The target is a competence protein from Bacillaceae, and the sequence shown may be only one domain of it.

Target sequence: MKILENYKITTDTMALVEEYHQDYNSIIYDKNGTYYSKQTVRSLLNEACIERISTYDGRIKAVRQRFPYRKKTPLVICLQERICAFPTTSPDNYGCKWIFPYHLHMGTMKDGQLIASFKNGVQLTLSCSFYVFNRQRERTANCLNYFESNLSN

The binder is a helical miniprotein of 92 residues, and its starting sequence was the first incumbent, the name used here for the best design so far.

Starting binder sequence: MSKNMKTLLKMLEYMKDLIKYMKKDPNIPESKIFALLKFREKQVRIISSDDFDPDDEEAVEDAIKNIQQFFYAVFPGSEILDLFIEFLKRVM

The predicted pose of the binder on its target:
């Protein structure tokens, strides 16, 4: 098993999952495959923001200045490439997953658990409700649309 | 200091005791010991940060619930979960 040290979030990134493992700190679901990385989810997200001359915290604060999304705030990483993601729970909570909605097909309930299905057939079990999942999708779309319209004008 | 903040601190201290207990039991996978250790370190870092307000009752309750969720997810049907639940009955 190869463990990455320098993965970069791209338009192919589908989901990020934090792991409390001795050899790696995250699982990365990418369109091209599933990777294990020594990078934490927070560092992956922050590095993607740094590539765009910003920070995780700065982009979260910017969203909060325009929207009342004070908890589970979506992250807008790149307007040009339309890279954005939402957390399924509070980012500090155990079981939080970061979902990149561009790759998302649908969410379905199966045996009382929410399953996120991606366009390429990958599935993840989520710990949030169907209502929270759809709200987070809607919030992320609102953020992207708002900030895109301001750049065009 | 609020009752919930006292409970949170007691939970973090008890997790240290559980780690010591687990290290002595050869039947407990090292991966679960490591998971509890890393999770606890993160929780200590969070509550020690300038961004954590111990007077924010909702934040403290959320921190307690986060620890409970971890134990239910990582130690289901185990002695470790039973010990943790018994501890909670004594301090809550």
């Amino acid at each position: 098993m190869k463990i990455l040290e320098n993965y970069k979030i791209t338009t192919d990134t589908m989901a990020l999952v934090e792991e409390y493992h001795q050899d790696y700190n995250s699982i990365i679901y990418d369109k091209n495959g599933t990777y294990y990385s020594k990078q934490t989810v927070r560092s992956l997200l922050n590095e993607a923001c740094i590539e765009r001359i910003s920070t995780y915290d700065g982009r979260i604060k910017a969203v909060r200045q325009r929207f009342p999304y004070r908890k589970k705030t979506p992250l807008v990483i790149c307007l040009q490439e339309r890279i954005c993601a939402f957390p399924t729970t509070s980012p500090d909570n155990y079981g939080c997953k970061w979902i990149f909605p561009y790759h998302l097909h649908m969410g379905t309930m199966k045996d009382g658990q929410l399953i996120a299905s991606f366009k390429n057939g990958v599935q993840l079990t989520l710990s949030c409700s169907f209502y929270v999942f759809n709200r987070q999708r809607e919030r992320t779309a609102n953020c992207l649309n708002y900030f895109e319209s301001n750049l065009s004008n | 200091m609020s009752k919930n903040m006292k409970t949170l601190l007691k939970m973090l201290e008890y997790m240290k005791d559980l780690i010591k207990y687990m290290k002595k039991d050869p039947n407990i996978p090292e991966s679960k010991i490591f998971a509890l250790l890393k999770f606890r370190e993160k929780q200590v870092r969070i509550i020690s940060s300038d961004d954590f307000d111990p007077d924010d009752e909702e934040a403290v309750e959320d921190a307690i619930k986060n620890i409970q969720q971890f134990f239910y997810a990582v130690f289901p049907g185990s002695e470790i979960l039973d010990l943790f639940i018994e501890f909670l009955k004594r301090v809550m």

The site on the target was built largely from loops. One stretch held Y20, H21 and Q22, with E18 and N25 on neighboring strands. Another held D92, N93 and Y94, and K71 lay in a loop of its own. It was a mixed surface: two tyrosines offered broad aromatic faces, E18 and D92 carried negative charge, K71 carried positive charge, and exposed backbone offered hydrogen bonds.

The starting binder met this surface with its second and third helices. On helix 2, F34 lay against the target's H21 and Q22, while F39 sat against Y20 and Y94. K38 covered Y20 and hydrogen-bonded to N25 and to the backbone of H21. K42 paired with E18, and I46 rested on D92. On helix 3, E58 paired with K71, N66 hydrogen-bonded to the backbone of D92 and Y94, and F70, A73 and V74 gathered around Y94.

The structures and the verdicts below are all computer predictions of interface quality, and no experiment stands behind them. Each round applied one or two swaps to the incumbent, and a changed design became the new incumbent only if it was predicted to be better.

The first round made two swaps on helix 2: F to A at position 34 and F to M at position 39. The old F34 touched the target's H21 and Q22, and the old F39 touched Y20 and Y94. The pair was computed to be strongly unfavorable, so the starting design remained the incumbent. In the model, A34 kept only Q22 and M39 kept only Y20, although the binder's F70 newly reached Y20. The likely reason is the loss of aromatic surface, but the round could not say which position mattered more.

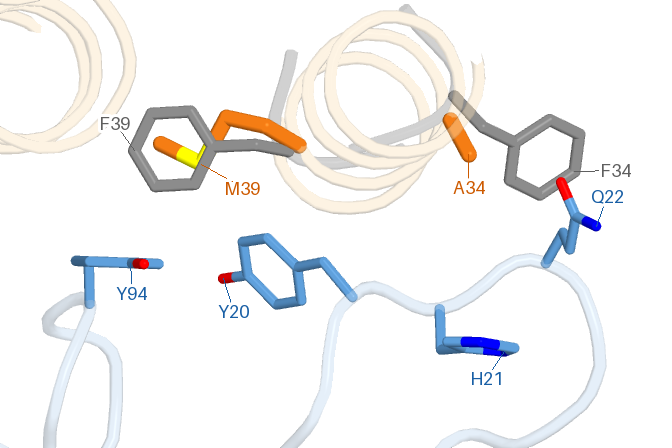
Binder swaps F to A at position 34 and F to M at position 39, near target residues Y20, H21, Q22 and Y94, with the old side chains in gray, the new ones in orange and the target in blue. In every panel, a dashed line is a polar contact in that particular model; the text follows the consensus of the predictions, so the two can differ.

The next round paired E to K at position 30, on helix 2, with D to K at position 51, in the loop between helices 2 and 3. Neither old residue had a steady contact with the target. Together the swaps were computed to be favorable, and both were carried forward. K30 still touched nothing steadily, whereas K51 formed a salt bridge with the target's D57. Placing a positive charge near a negative one probably helped, though the contribution of K30 was not separated out.

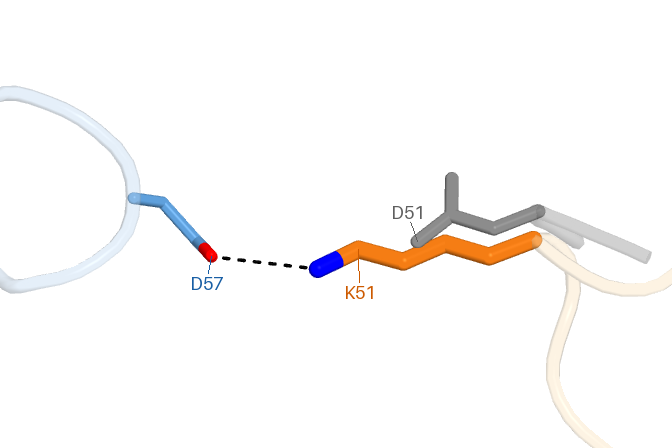
Binder swap D to K at position 51, near target residue D57.

Two lysines of helix 2 changed in the following round: K to R at position 38 and K to V at position 42. K38 had covered the target's Y20 and H21 and hydrogen-bonded to N25 and to the backbone of H21. K42 had held a salt bridge with E18 and lain against Y20. This combination was computed to be strongly unfavorable, and the incumbent stood. R38 kept its contact with Y20 but neither hydrogen bond, and V42 only grazed Y20. An uncharged valine cannot pair with E18, which probably contributed, as may the hydrogen bonds lost at position 38.

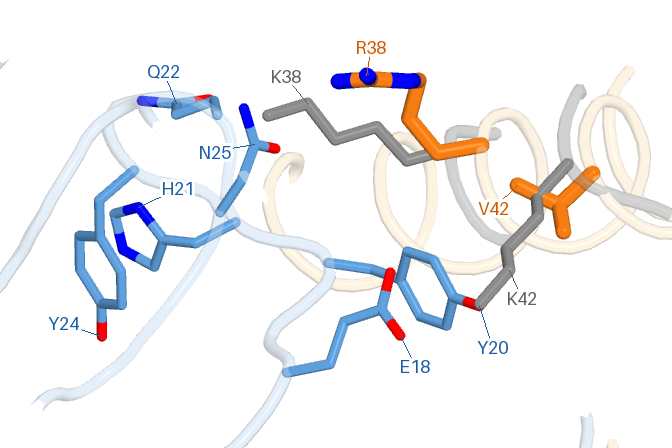
Binder swaps K to R at position 38 and K to V at position 42, near target residues E18, Y20, H21, Q22, Y24 and N25.

The next pair was F to L at position 34 and A to E at position 73. By this point F34 rested on the target's Q22 alone, and A73, on helix 3, sat against Y94. The outcome was computed to be unfavorable by a wide margin, and neither swap was kept. Both new residues held the same direct contacts as the old ones, but the binder's F39 lost Y94 and its K42 lost Y20. A charged glutamate against an aromatic ring is one plausible cause, but the leucine cannot be cleared.

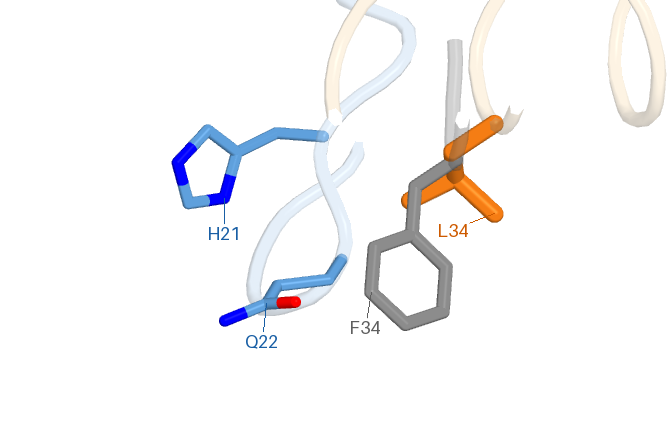
Binder swap F to L at position 34, near target residues H21 and Q22.

Larger side chains came next, with A to W at position 35 and A to I at position 73. The old A35 only brushed the target's Y20, while A73 lay against Y94. The round was computed to be strongly unfavorable, leaving the incumbent in place. Neither new side chain settled into a reliable position in the model, so its contacts cannot explain the result. Since both swaps added bulk where alanine had been, crowding is a reasonable guess.

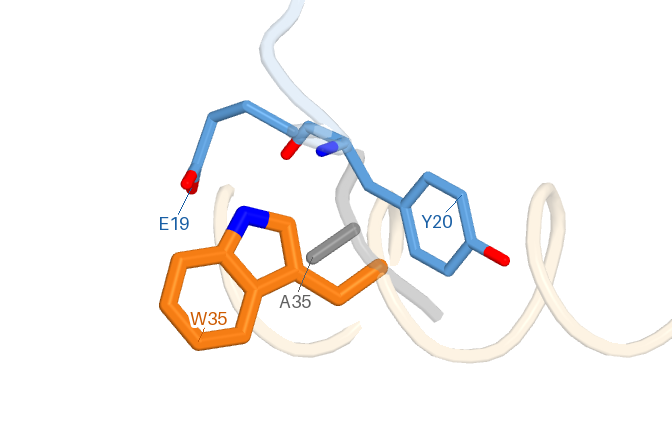
Binder swap A to W at position 35, near target residues E19 and Y20.

Position 39 was then tested alone, with F to E. The phenylalanine had bridged the target's two tyrosines, Y20 and Y94. This single swap was computed to be strongly unfavorable, and F39 stayed. The glutamate did hydrogen-bond to Y20 and rest against it, but it lost Y94. Nearby, the binder's K38 gave up its hydrogen bonds to N25 and to the backbone of H21. A charged side chain was probably a poor replacement for an aromatic one between two tyrosines.

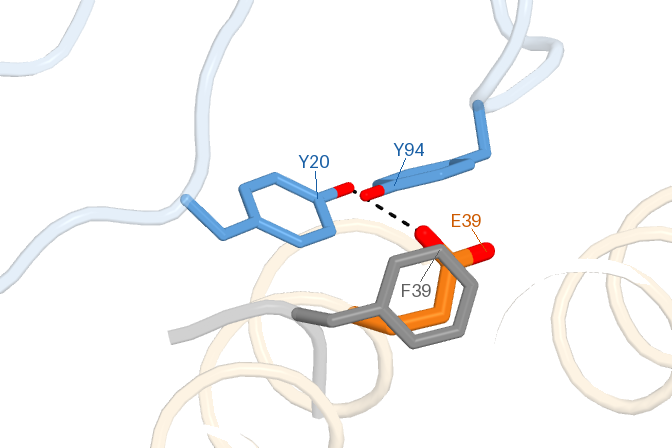
Binder swap F to E at position 39, near target residues Y20 and Y94.

The same position changed again in the next round, F to L at position 39, together with K to H at position 42. F39 had its place against the target's Y20 and Y94, and K42 its salt bridge with E18 and its contact with Y20. The pair was computed to be unfavorable, again by a large margin, and was dropped. L39 kept Y20 but not Y94. H42 hydrogen-bonded to the backbone of D92 instead of pairing with E18, and K38 once more lost its hydrogen bonds. Leucine is greasy but not aromatic, which may be why it fell short, though the histidine could share the blame.

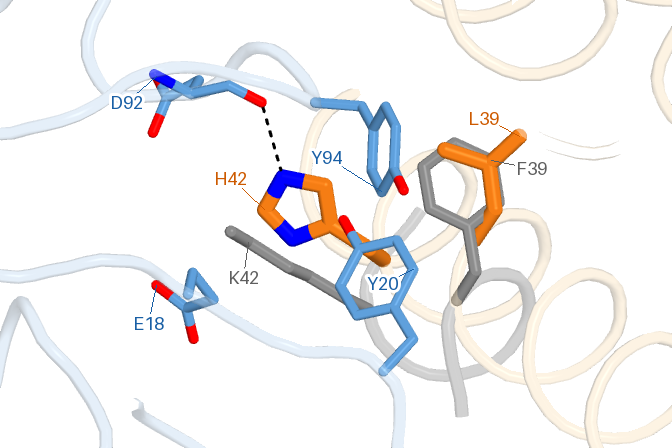
Binder swaps F to L at position 39 and K to H at position 42, near target residues E18, Y20, D92 and Y94.

Next came K to D at position 38 and K to R at position 51. K38 held Y20, H21 and N25 on the target, and K51 held its salt bridge with D57. The outcome was computed to be strongly unfavorable, and both lysines were retained. Neither replacement took up a dependable position, so the model offers no contacts to reason from. The swap at position 38 reversed the charge and shortened the side chain, while arginine at position 51 kept its charge, so the aspartate is the likelier culprit, without proof.

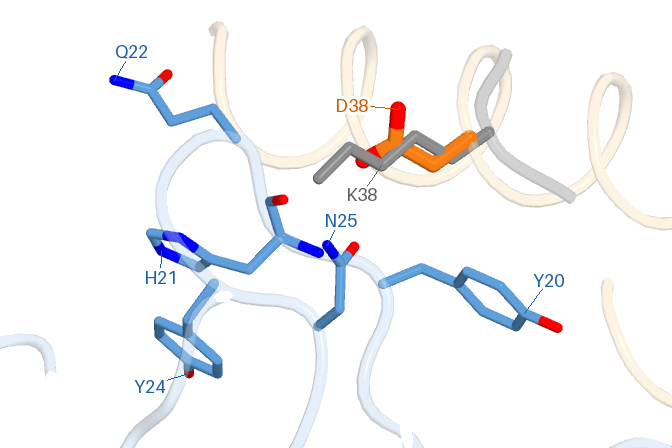
Binder swap K to D at position 38, near target residues Y20, H21, Q22, Y24 and N25.

The following round joined K to V at position 42 with F to M at position 70. K42 paired with the target's E18 and covered Y20, and F70, on helix 3, lay against Y94. Together they were computed to be unfavorable, and the incumbent was unchanged. V42 still rested on Y20 and M70 on Y94, but the salt bridge with E18 was gone. That lost charge pairing is the clearest difference, although the loss of an aromatic ring at position 70 may also have counted.

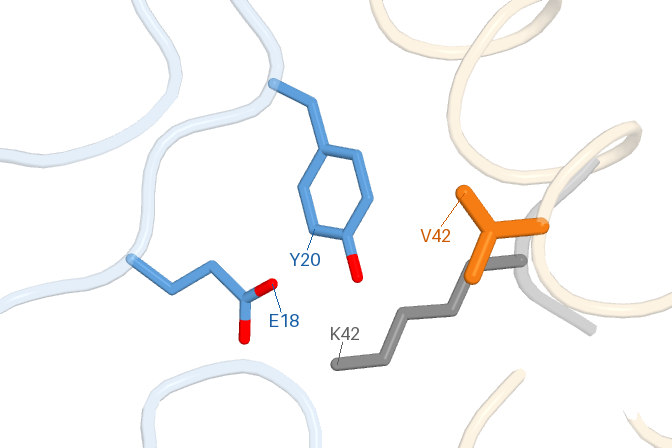
Binder swap K to V at position 42, near target residues E18 and Y20.

A single swap on helix 3 followed, Q to T at position 69. The glutamine had made only light contact with the target's N93 and Y94. The change was computed to be favorable, and T69 joined the incumbent. Its modelled contact was no richer, just a light touch on Y94, so the contacts do not account for the gain. Threonine is smaller, and a better fit beside the tyrosine is possible but not shown.

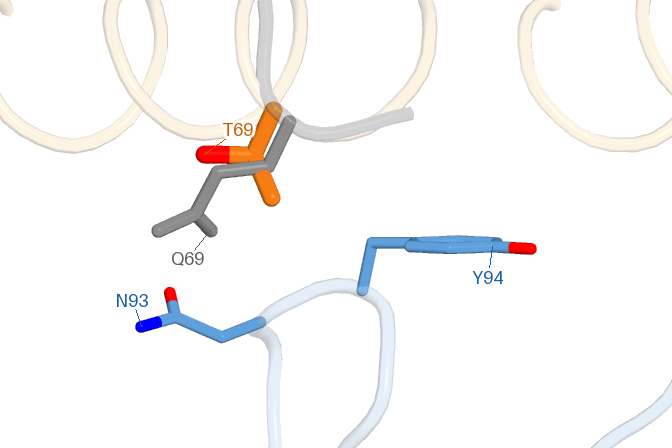
Binder swap Q to T at position 69, near target residues N93 and Y94.

Another single swap tested N to Y at position 66. The asparagine had hydrogen-bonded to the backbone of the target's D92 and Y94 and lain against N93. Tyrosine here was computed to be unfavorable, and N66 was kept. The new residue did find contacts, resting on S90, D92 and N93 and hydrogen-bonding to S90, and the binder's D62 gained a salt bridge with K71. However, both backbone hydrogen bonds disappeared, and F39 lost Y94. More contact surface apparently did not repay those losses.

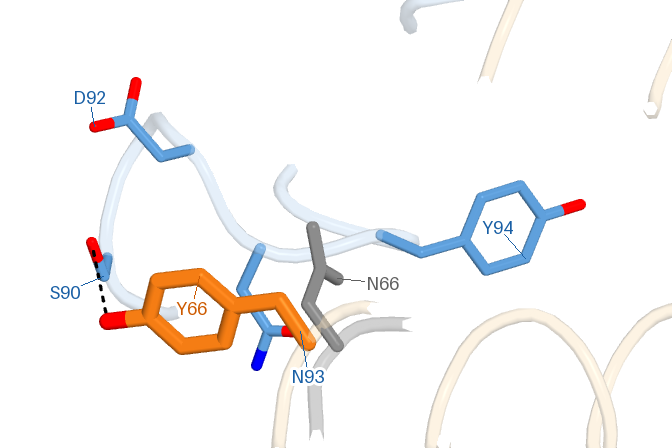
Binder swap N to Y at position 66, near target residues S90, D92, N93 and Y94.

Two asparagines were introduced next: F to N at position 34 and T to N at position 69. F34 lay against the target's Q22, and T69 brushed Y94. The pair was computed to be strongly unfavorable, so neither was adopted. N34 hydrogen-bonded to Q22, N69 shifted its light touch to N93, and F39 lost Y94. One polar bond probably did not make up for the hydrophobic surface removed at position 34, but the share due to position 69 is unknown.

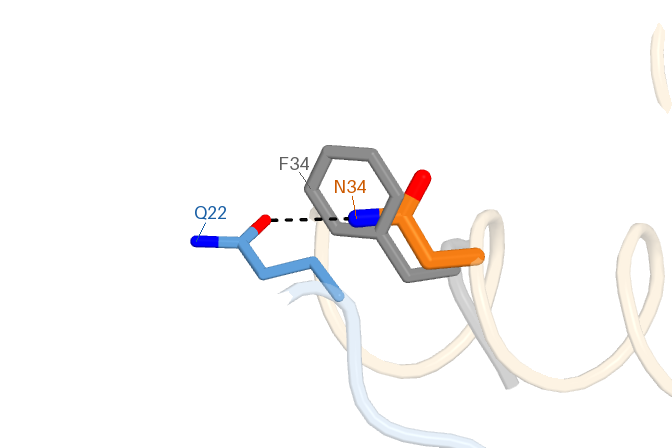
Binder swap F to N at position 34, near target residue Q22.

Position 34 changed again, F to V, alongside Y to H at position 14. F34 still rested on Q22, while Y14, on helix 1, had no steady contact with the target. The two were computed to be favorable and became part of the incumbent. V34 lay against Q22 just as the phenylalanine had, and H14 touched nothing steadily. The contacts therefore do not explain the gain, and the credit cannot be divided.

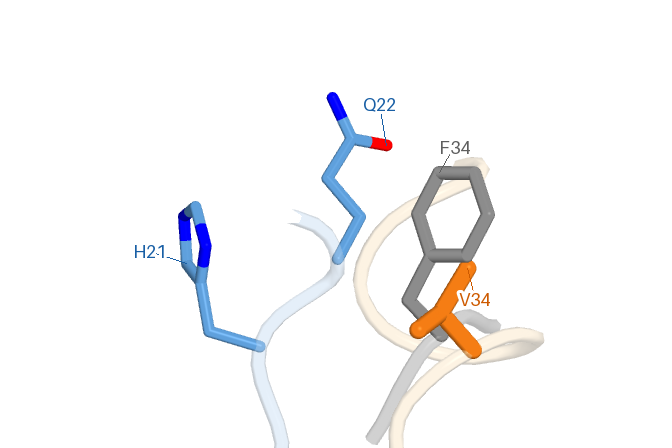
Binder swap F to V at position 34, near target residues H21 and Q22.

The new valine was then tested alone, V to Q at position 34. It had been resting on the target's Q22. Glutamine was computed to be unfavorable, and V34 stayed. The new side chain only skimmed Q22, which suggests that a polar group packed less well there than a compact hydrophobic one.

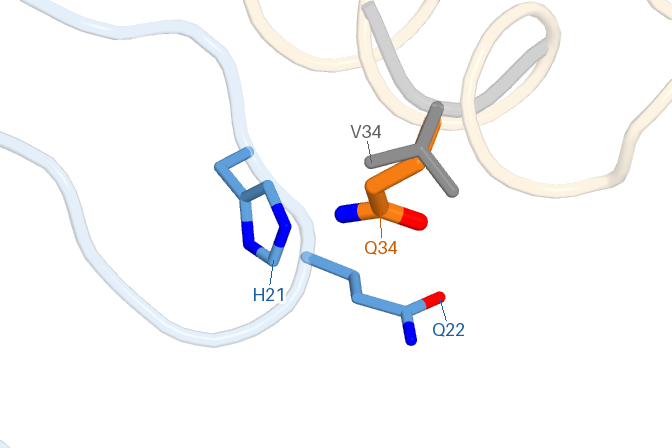
Binder swap V to Q at position 34, near target residues H21 and Q22.

The next round combined V to F at position 34 with T to V at position 69. V34 lay against Q22, and T69 now rested more fully on Y94. The pair was computed to be unfavorable, and both older residues were retained. F34 returned to Q22, but V69 only brushed Y94. The weaker contact at position 69 may have mattered, though the phenylalanine changed at the same time.

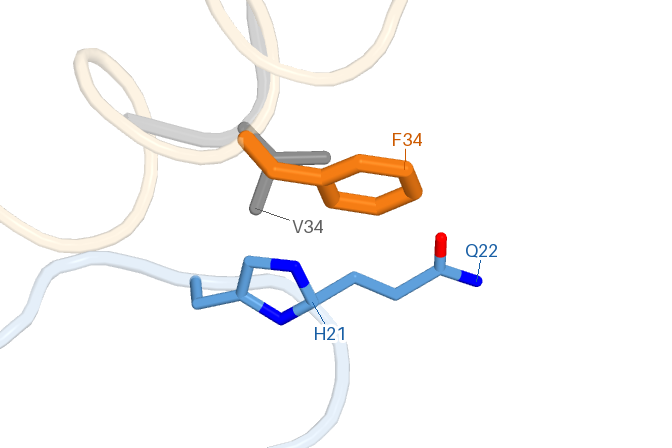
Binder swap V to F at position 34, near target residues H21 and Q22.

That was the last round. The overall best was the design carrying H14, K30, V34, K51 and T69, and it was predicted to be far better than the starting binder.

Final binder sequence: MSKNMKTLLKMLEHMKDLIKYMKKDPNIPKSKIVALLKFREKQVRIISSDKFDPDDEEAVEDAIKNIQTFFYAVFPGSEILDLFIEFLKRVM

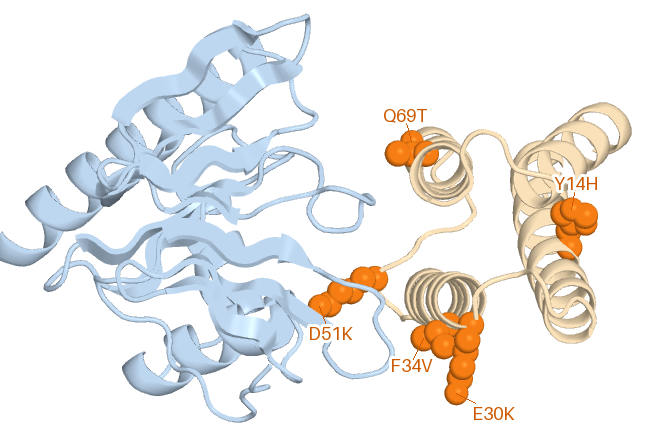
The whole final complex, with the target in pale blue, the binder in pale orange and the side chains that differ from the start as orange spheres.

What this target appeared to want, as far as the predictions go, was an aromatic anchor ringed by well-placed polar and charged groups. The firmest lesson concerned position 39. Phenylalanine touched both Y20 and Y94, glutamate alone was strongly disfavored, and methionine and leucine also lost Y94 in rounds that fared badly, though each had a partner swap. Position 66 favored asparagine, whose side chain reached the target's backbone at D92 and Y94, over a larger tyrosine.

Lysine was the favored choice at positions 38 and 42, where it served N25, the backbone of H21, and E18. Every replacement there did worse, but always with a second swap, so the size of each effect remains uncertain. A positive charge at position 51, facing D57, looked useful with the same reservation.

Position 34 favored a modest hydrophobic side chain against Q22. Valine beat glutamine in a direct test, while the evidence against alanine, leucine, asparagine and phenylalanine was tied to other swaps. Around Y94, the predictions favored threonine over glutamine at position 69. They gave no support for replacing F70, or for placing charge or bulk at position 73, but those swaps were never tested alone.

The main things to avoid, then, were trading the aromatic ring at position 39 for a charge, giving up the backbone hydrogen bonds of N66 for extra surface, and, more tentatively, removing the lysines that face E18 and N25.